# Design review: a nanobody against an actinomycete CBS domain-containing protein

In the middle of this site, on a strand of the target, sits a glutamate that the starting nanobody held from two directions: an arginine paired with it by charge, and an asparagine hydrogen-bonded to it. More acidic residues lie nearby, and between them are patches of leucine and valine. A binder here has to satisfy charge and grease side by side.

The target is a CBS domain-containing protein from Actinomycetes, possibly one domain of a longer chain. Every structure and outcome below was computed, and none has been tested at the bench.

Target sequence: MVADPKTLPSHASVTAARDAFADEHVHLLLLVEGRELVGTLTRDDLAGEHPPQMSALDLATLEGRVIAPDVPLDEAGARMRDTGRRRLAVVDGEGRLLGLLCLKRHGRGFCTAEDLASRRSSQA

Starting nanobody sequence: QVQLQESGGGLVQPGGSLTLSCAASGYGFEFLNMGWFRQAPGKENEGVAAISYNGRRTTYADSVKGRFTISRDNAKDTVYLRMNSLKPEDTAIYYCASIRNVYTLGSAVDYWGQGTQVTVSS

Numbering runs sequentially along each chain, not by an antibody scheme. The central glutamate is the target's Glu36. In the starting model, the binder's Arg57 and Asn54, both in CDR2, engaged it. Tyr53, also in CDR2, packed on the target's Leu62 and Gly95, and Phe31 in CDR1 packed on Val66. From CDR3, Asn101 and Tyr103 met the helix residue Leu57, Asn101 also hydrogen-bonded to Asp58, and Tyr111 reached Glu63.

## Trial 1: positions 52, 57 and 100

This trial combined tryptophan in place of Ser52, lysine in place of Arg57 and leucine in place of Arg100. The triple variant was predicted to be a far weaker binder than the working design, which stayed as it was.

Arg57 had packed on the target's Glu33 and formed a salt bridge with Glu36. Arg100, in CDR3, lay at the edge of the helix around Asp58, while Ser52 had no lasting contact. The model found no dependable placement for the variant, so individual losses cannot be read. One plausible factor is that leucine gave up a positive charge close to Asp58, but the three substitutions were not separated.

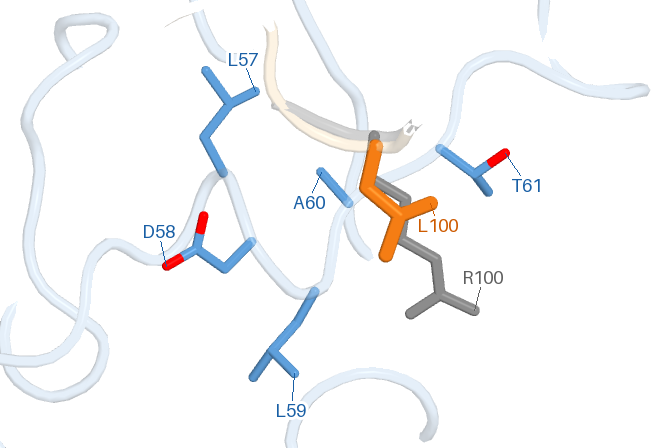
Leucine in place of Arg100, laid onto the earlier design's pose near target residues Leu57, Asp58, Leu59, Ala60 and Thr61, with the old side chain gray, the new one orange and the target's residues blue. Only one of the repeated predictions is pictured each time, with dashes for its possible hydrogen bonds; the text follows the consensus of the predictions, so the two can differ.

## Trial 2: positions 33 and 103

Here phenylalanine replaced Asn33 in CDR1 and threonine replaced Tyr103 in CDR3. For this pair, the interface with the target was predicted to bind worse, and the working design was kept.

Phe33 gained packing on the target's Leu62, where Asn33 had made only a marginal contact with Val38. Thr103 kept just a light touch on Leu57 and Asp58, in place of the tyrosine's packing on Leu57. Asn101 also lost its contacts with those two residues, although Arg100 picked up Thr61. Threonine, small and without a ring, probably covered Leu57 poorly.

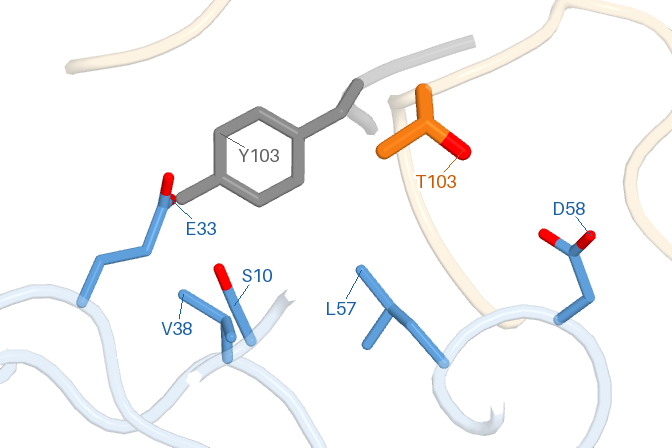
Threonine in place of Tyr103, near target residues Ser10, Glu33, Val38, Leu57 and Asp58.

## Trial 3: positions 31, 56 and 101

The substitutions were threonine for Phe31, serine for Arg56 and serine for Asn101. With all three in the binder, the complex was expected to be far less stable, and the working design did not change.

Phe31 had packed on the target's Val66, Arg56 in CDR2 had grazed Glu36 and Glu94, and Asn101 had packed on Leu57 and hydrogen-bonded to Asp58. No reliable pose emerged to show what replaced these contacts. Threonine offers much less hydrophobic surface to Val66 than phenylalanine, which may have contributed, but the trial cannot apportion the blame.

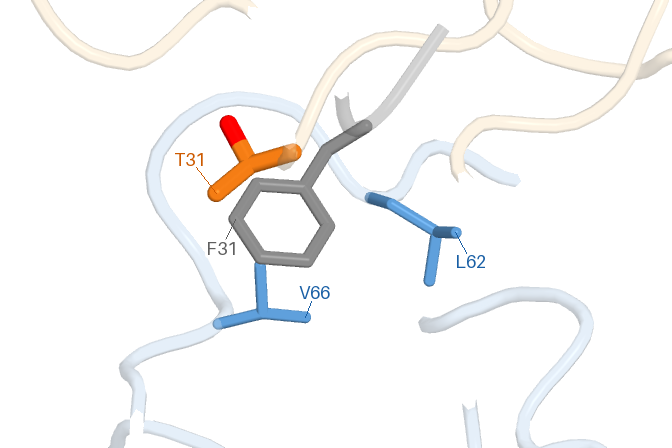
Threonine in place of Phe31, near target residues Leu62 and Val66.

## Trial 4: positions 53, 54 and 104

Aspartate took the place of Tyr53, glutamine that of Asn54 (both CDR2), and asparagine that of Thr104 in CDR3. Together these were predicted to leave the binder far less potent than the working design, which was retained.

Tyr53 had packed on the target's Leu62 and Gly95, and its side chain had hydrogen-bonded to the backbone of Leu37 and Gly95. Asn54 had bonded to Glu36 and to the backbone of Glu94. Thr104 had only skirted Asp58. The variant's position on the target could not be modelled with any certainty. Aspartate, small and charged, was probably a poor stand-in for an aromatic ring against Leu62.

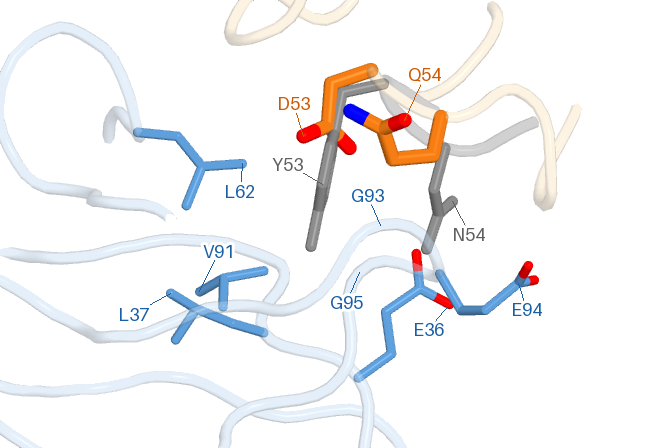
Aspartate in place of Tyr53 and glutamine in place of Asn54, near target residues Glu36, Leu37, Leu62, Val91, Gly93, Glu94 and Gly95.

## Trial 5: positions 31 and 54

Tyrosine replaced Phe31 and serine replaced Asn54. The predicted effect on affinity was beneficial, and this variant became the working design.

Tyr31 still packed on the target's Val66 and now reached Val91 as well. Ser54 kept the hydrogen bond to Glu36 but lost the one to the backbone of Glu94. Tyr53, itself unchanged, added packing on Leu37, while the binder's Asp110 came close to Glu63, an unfavorable pairing of like charges. The broader hydrophobic packing may have outweighed these costs, though neither substitution was tried alone.

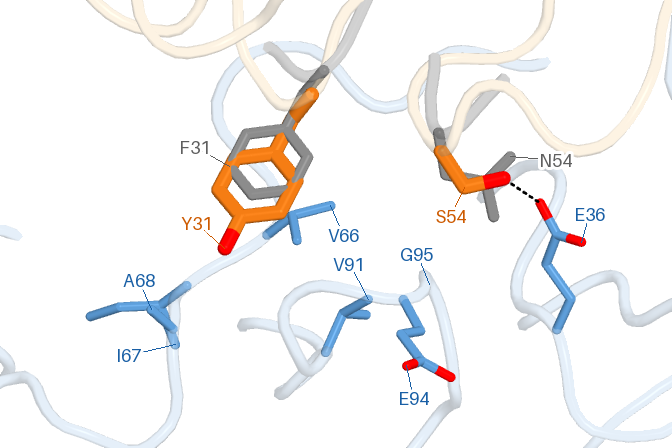
Tyrosine in place of Phe31 and serine in place of Asn54, near target residues Glu36, Val66, Ile67, Ala68, Val91, Glu94 and Gly95.

## Trial 6: positions 57 and 103

Tyrosine was placed at Arg57 and serine at Tyr103. This variant was predicted to be a far weaker binder than the working design, which remained in place.

Arg57 had been making a salt bridge with the target's Glu36, packing on Glu33 and Glu36, and hydrogen-bonding to the backbone of Glu33. Tyr103 had packed on Leu57. The modelled complex was too uncertain to show any successor contacts. Tyrosine carries no positive charge to pair with Glu36, a likely handicap, but the loss of the ring at position 103 is an equally open explanation.

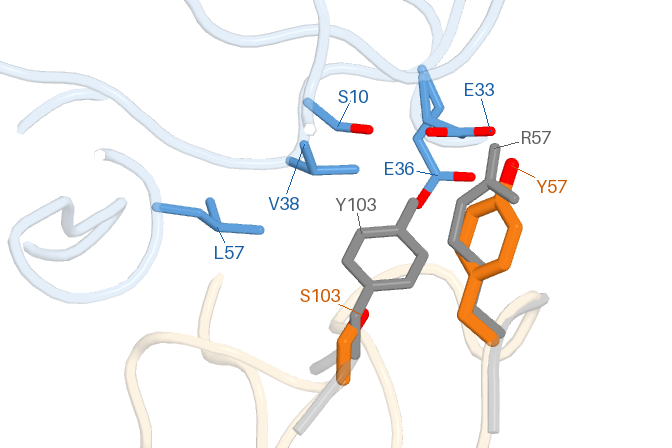
Tyrosine in place of Arg57 and serine in place of Tyr103, near target residues Ser10, Glu33, Glu36, Val38 and Leu57.

## Trial 7: positions 32 and 54

Phenylalanine replaced Leu32 in CDR1, and glycine replaced Ser54. The interface was predicted to bind worse, so the working design was carried on unchanged.

Phe32 packed on the target's Glu63, which Leu32 had only brushed, and the close approach of Asp110 to Glu63 disappeared. Gly54, however, made no lasting contact, whereas Ser54 had hydrogen-bonded to Glu36. With no side chain, glycine could not keep that bond, and this may have cost more than the changes around Glu63 returned.

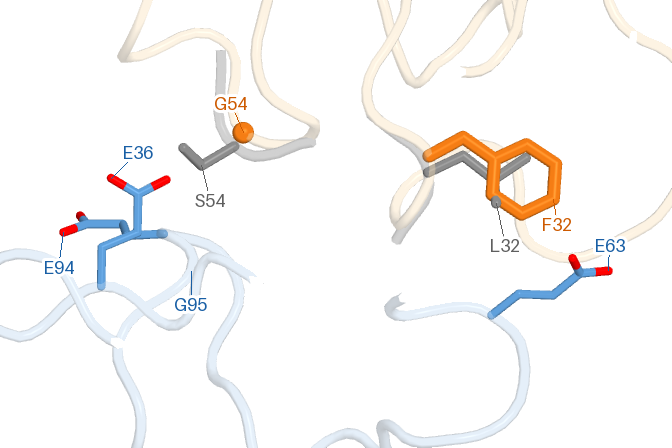
Glycine in place of Ser54 and phenylalanine in place of Leu32, near target residues Glu36, Glu63, Glu94 and Gly95.

## Trial 8: positions 31 and 103

Phenylalanine returned at Tyr31, and histidine replaced Tyr103. With both in place, the complex was expected to be less stable, and the working design stood.

Phe31 kept the packing on the target's Val66 and Val91 and added Ile67 and Ala68. His103 exchanged packing on Leu57 for a hydrogen bond to Glu33, and Arg57 gained a salt bridge with Glu33. On contacts alone this looks like no loss, so the result is not well explained. Histidine's more polar ring may have suited Leu57 less well.

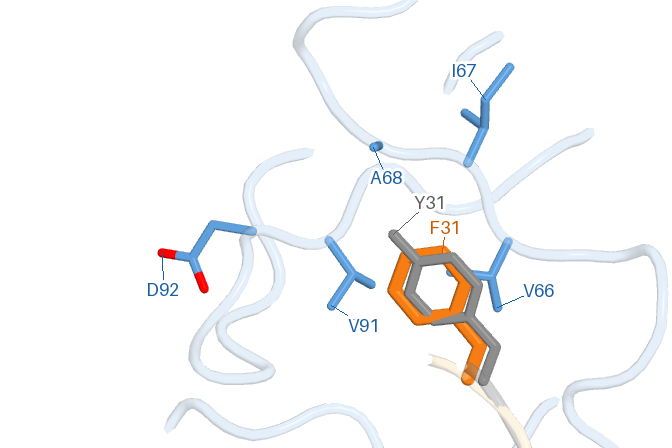
Phenylalanine in place of Tyr31, near target residues Val66, Ile67, Ala68, Val91 and Asp92.

## Trial 9: positions 31 and 100

Isoleucine replaced Tyr31 and leucine replaced Arg100. The pair was predicted to make the binder far less potent than the working design, which was kept.

Tyr31 had packed on the target's Val66 and Val91, and Arg100 on Ala60. The variant gave no trustworthy pose, so the fate of those contacts is unknown. Isoleucine is hydrophobic but lacks an aromatic ring, which suggests that greasiness alone may not be enough at position 31. The change at Arg100 could equally have mattered.

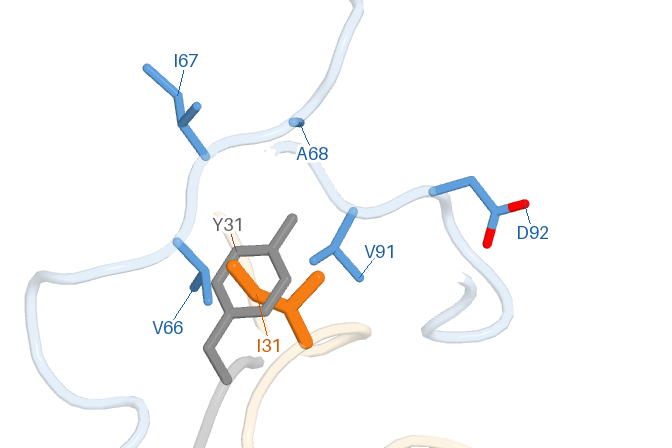
Isoleucine in place of Tyr31, near target residues Val66, Ile67, Ala68, Val91 and Asp92.

## Trial 10: positions 53, 54 and 103

Three substitutions came together: tryptophan for Tyr53, lysine for Ser54 and phenylalanine for Tyr103. The predicted effect on affinity was beneficial, and the variant became the new working design.

Trp53 packed on the target's Leu62, Val66 and Val91 and kept a side-chain hydrogen bond to the backbone of Leu37. Lys54 gave up the bond to Glu36 but packed along Gly93, Glu94 and Gly95. Phe103 spread over Ser10, Glu33, Val38 and Leu57, where Tyr103 had packed on Leu57 alone. Tyr111 lost its hydrogen bond to Glu63. Larger aromatic surface against the leucines and valines is a reasonable explanation, with credit shared among the three.

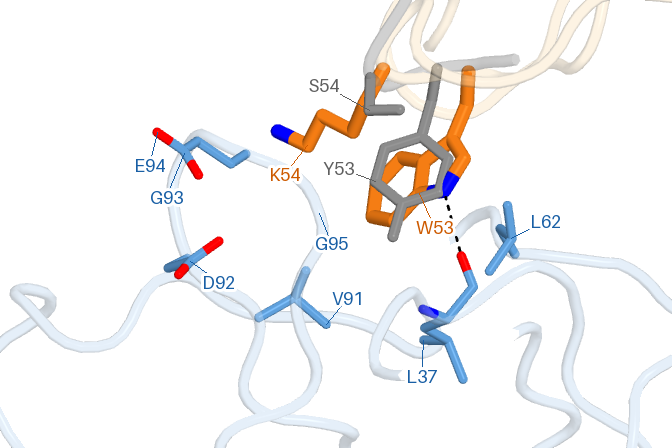
Tryptophan in place of Tyr53 and lysine in place of Ser54, near target residues Leu37, Leu62, Val91, Asp92, Gly93, Glu94 and Gly95.

## Trial 11: positions 28 and 101

Serine replaced Gly28 in CDR1 and proline replaced Asn101. The double variant was predicted to bind far more weakly than the working design, which was left as it was.

Asn101 had packed on the target's Leu57 and Asp58 and hydrogen-bonded to Asp58, while Gly28 had made only slight contact with Glu63. The model could not place the variant convincingly. Proline's side chain cannot form the hydrogen bond that asparagine made to Asp58, a probable part of the loss.

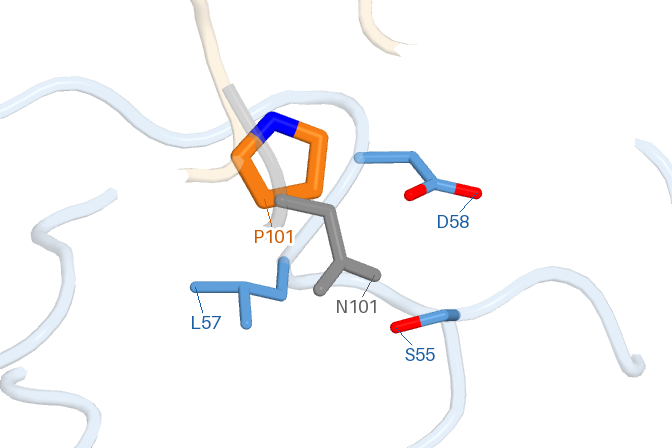
Proline in place of Asn101, near target residues Ser55, Leu57 and Asp58.

## Trial 12: positions 33 and 108

Glutamine replaced Asn33, and leucine replaced Ala108 in CDR3. The interface was predicted to bind better, and this variant was carried forward as the working design.

Gln33's side chain hydrogen-bonded to the backbone of the target's Val38, where Asn33 had made only fleeting contact. Leu108 came just within reach of Asp58, which Ala108 had not touched. Asn101 also gained a hydrogen bond to Ser55. Glutamine's extra length probably helped it reach Val38, though the contribution of Leu108 remains unseparated.

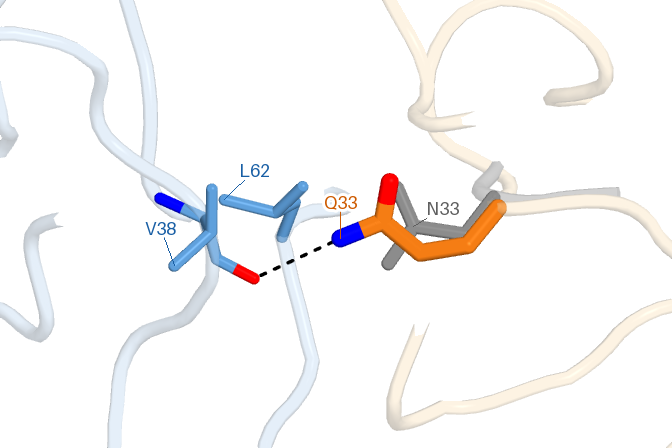
Glutamine in place of Asn33, near target residues Val38 and Leu62.

## Trial 13: positions 53 and 108

Aspartate replaced Trp53 and tryptophan replaced Leu108. With these changes the complex was expected to be far less stable, and the working design was retained.

Trp53 had packed on the target's Leu62, Val66 and Val91 and hydrogen-bonded to the backbone of Leu37. Leu108 had contributed little beyond a faint contact with Asp58. No firm binding pose was obtained. A negative charge is poorly matched to that hydrophobic patch, the likeliest reason on offer, but the bulky new residue at 108 may also have interfered.

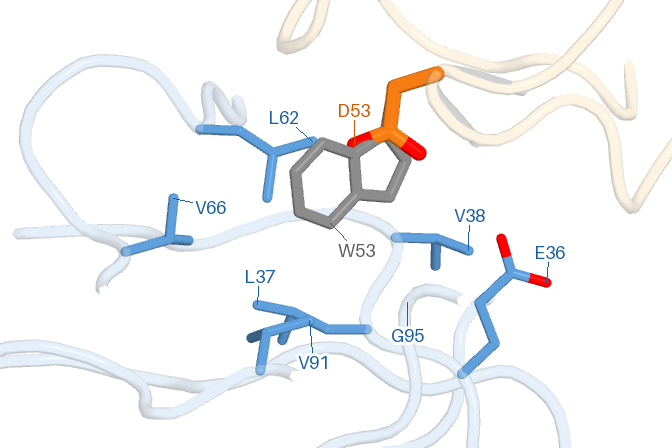
Aspartate in place of Trp53, laid onto the earlier design's pose near target residues Glu36, Leu37, Val38, Leu62, Val66, Val91 and Gly95.

## Trial 14: positions 54 and 100

Tyrosine replaced Lys54 and valine replaced Arg100. The pair was predicted to render the binder far less potent than the working design, which was kept.

Tyr54 packed on the same target residues as Lys54: Gly93, Glu94 and Gly95. Val100 kept packing on Asp58 but lost Leu59 and Thr61, along with the hydrogen bond to the backbone of Leu59. Elsewhere there were gains, including a salt bridge from Arg56 to Glu36. Valine's shorter, uncharged side chain may account for part of the drop, but the contacts do not fully explain its size.

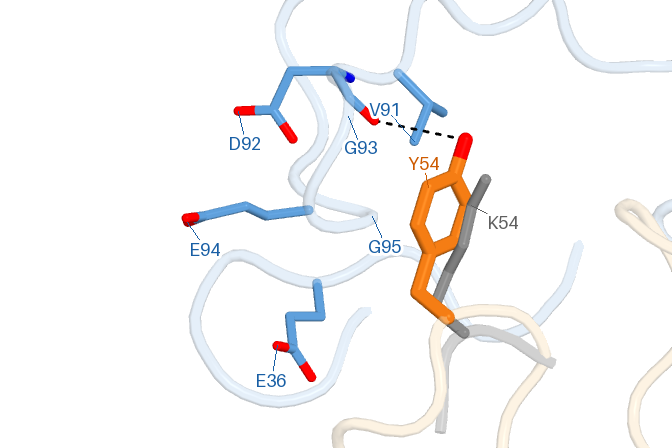
Tyrosine in place of Lys54, near target residues Glu36, Val91, Asp92, Gly93, Glu94 and Gly95.

## Trial 15: positions 31 and 101

Phenylalanine replaced Tyr31 and serine replaced Asn101. The predicted effect on affinity was strongly detrimental, and the working design was unchanged.

Phe31 packed on the target's Leu62, Glu63 and Val66, just as Tyr31 had. Ser101 kept packing on Leu57 but lost its packing on Asp58 and the hydrogen bonds to Ser55 and Asp58. Arg100 gained hydrogen bonds to the backbone of Asp58 and Ala60, evidently without compensating. The shorter serine probably could not maintain asparagine's polar contacts, though a contribution from position 31 cannot be excluded.

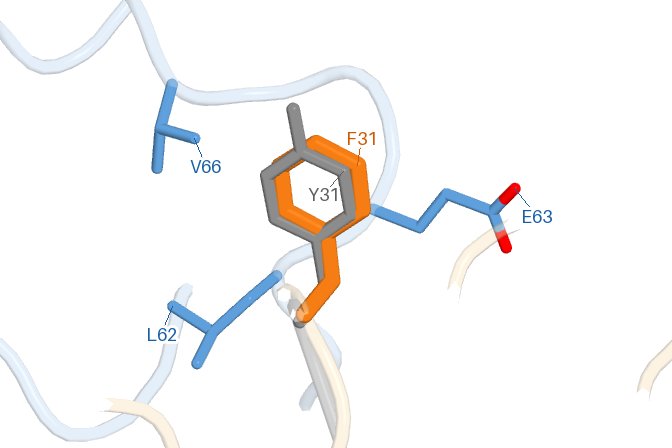
Phenylalanine in place of Tyr31, near target residues Leu62, Glu63 and Val66.

## The final design

The best design overall was the one from Trial 12, predicted to bind far better than the start. It carries Tyr31, Gln33, Trp53, Lys54, Phe103 and Leu108.

Final nanobody sequence: QVQLQESGGGLVQPGGSLTLSCAASGYGFEYLQMGWFRQAPGKENEGVAAISWKGRRTTYADSVKGRFTISRDNAKDTVYLRMNSLKPEDTAIYYCASIRNVFTLGSLVDYWGQGTQVTVSS

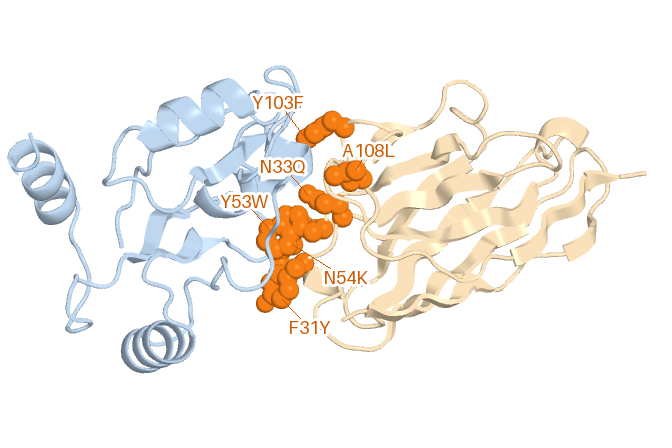
The whole final complex, with the target pale blue, the binder pale orange and the side chains that differ from the start shown as orange spheres.

## What this target wants from a binder

The predictions favor a broad aromatic residue at position 53, over the target's Leu62, Val66 and Val91. Tryptophan appeared in an improved design, while both variants with aspartate fell far behind. Position 31 also favors an aromatic: threonine and isoleucine accompanied large losses. Tyrosine looks preferable to phenylalanine, but the two were never compared alone.

Position 103 favors a ring that packs on Leu57. Phenylalanine came with a gain, and threonine, serine and histidine with losses.

The acidic rim favors positive charge. Arg57 pairs with Glu36, and neither lysine nor tyrosine replaced it successfully in combination. Arg100 is best kept, since leucine and valine both accompanied large losses. Lysine is the favored choice at position 54, beside Glu94, although serine also served in an earlier improved design.

Polar side chains matter at two more positions. Asn101 hydrogen-bonds to Ser55 and Asp58, and serine and proline there came with large losses. Gln33 reaches the backbone of Val38, which phenylalanine could not do by hydrogen bonding.

The predictions therefore advise against acidic residues at the hydrophobic patch, small residues where a ring is packing, and uncharged replacements for the arginines. Nearly every lesson comes from combined substitutions, so testing single changes would be the most useful next step.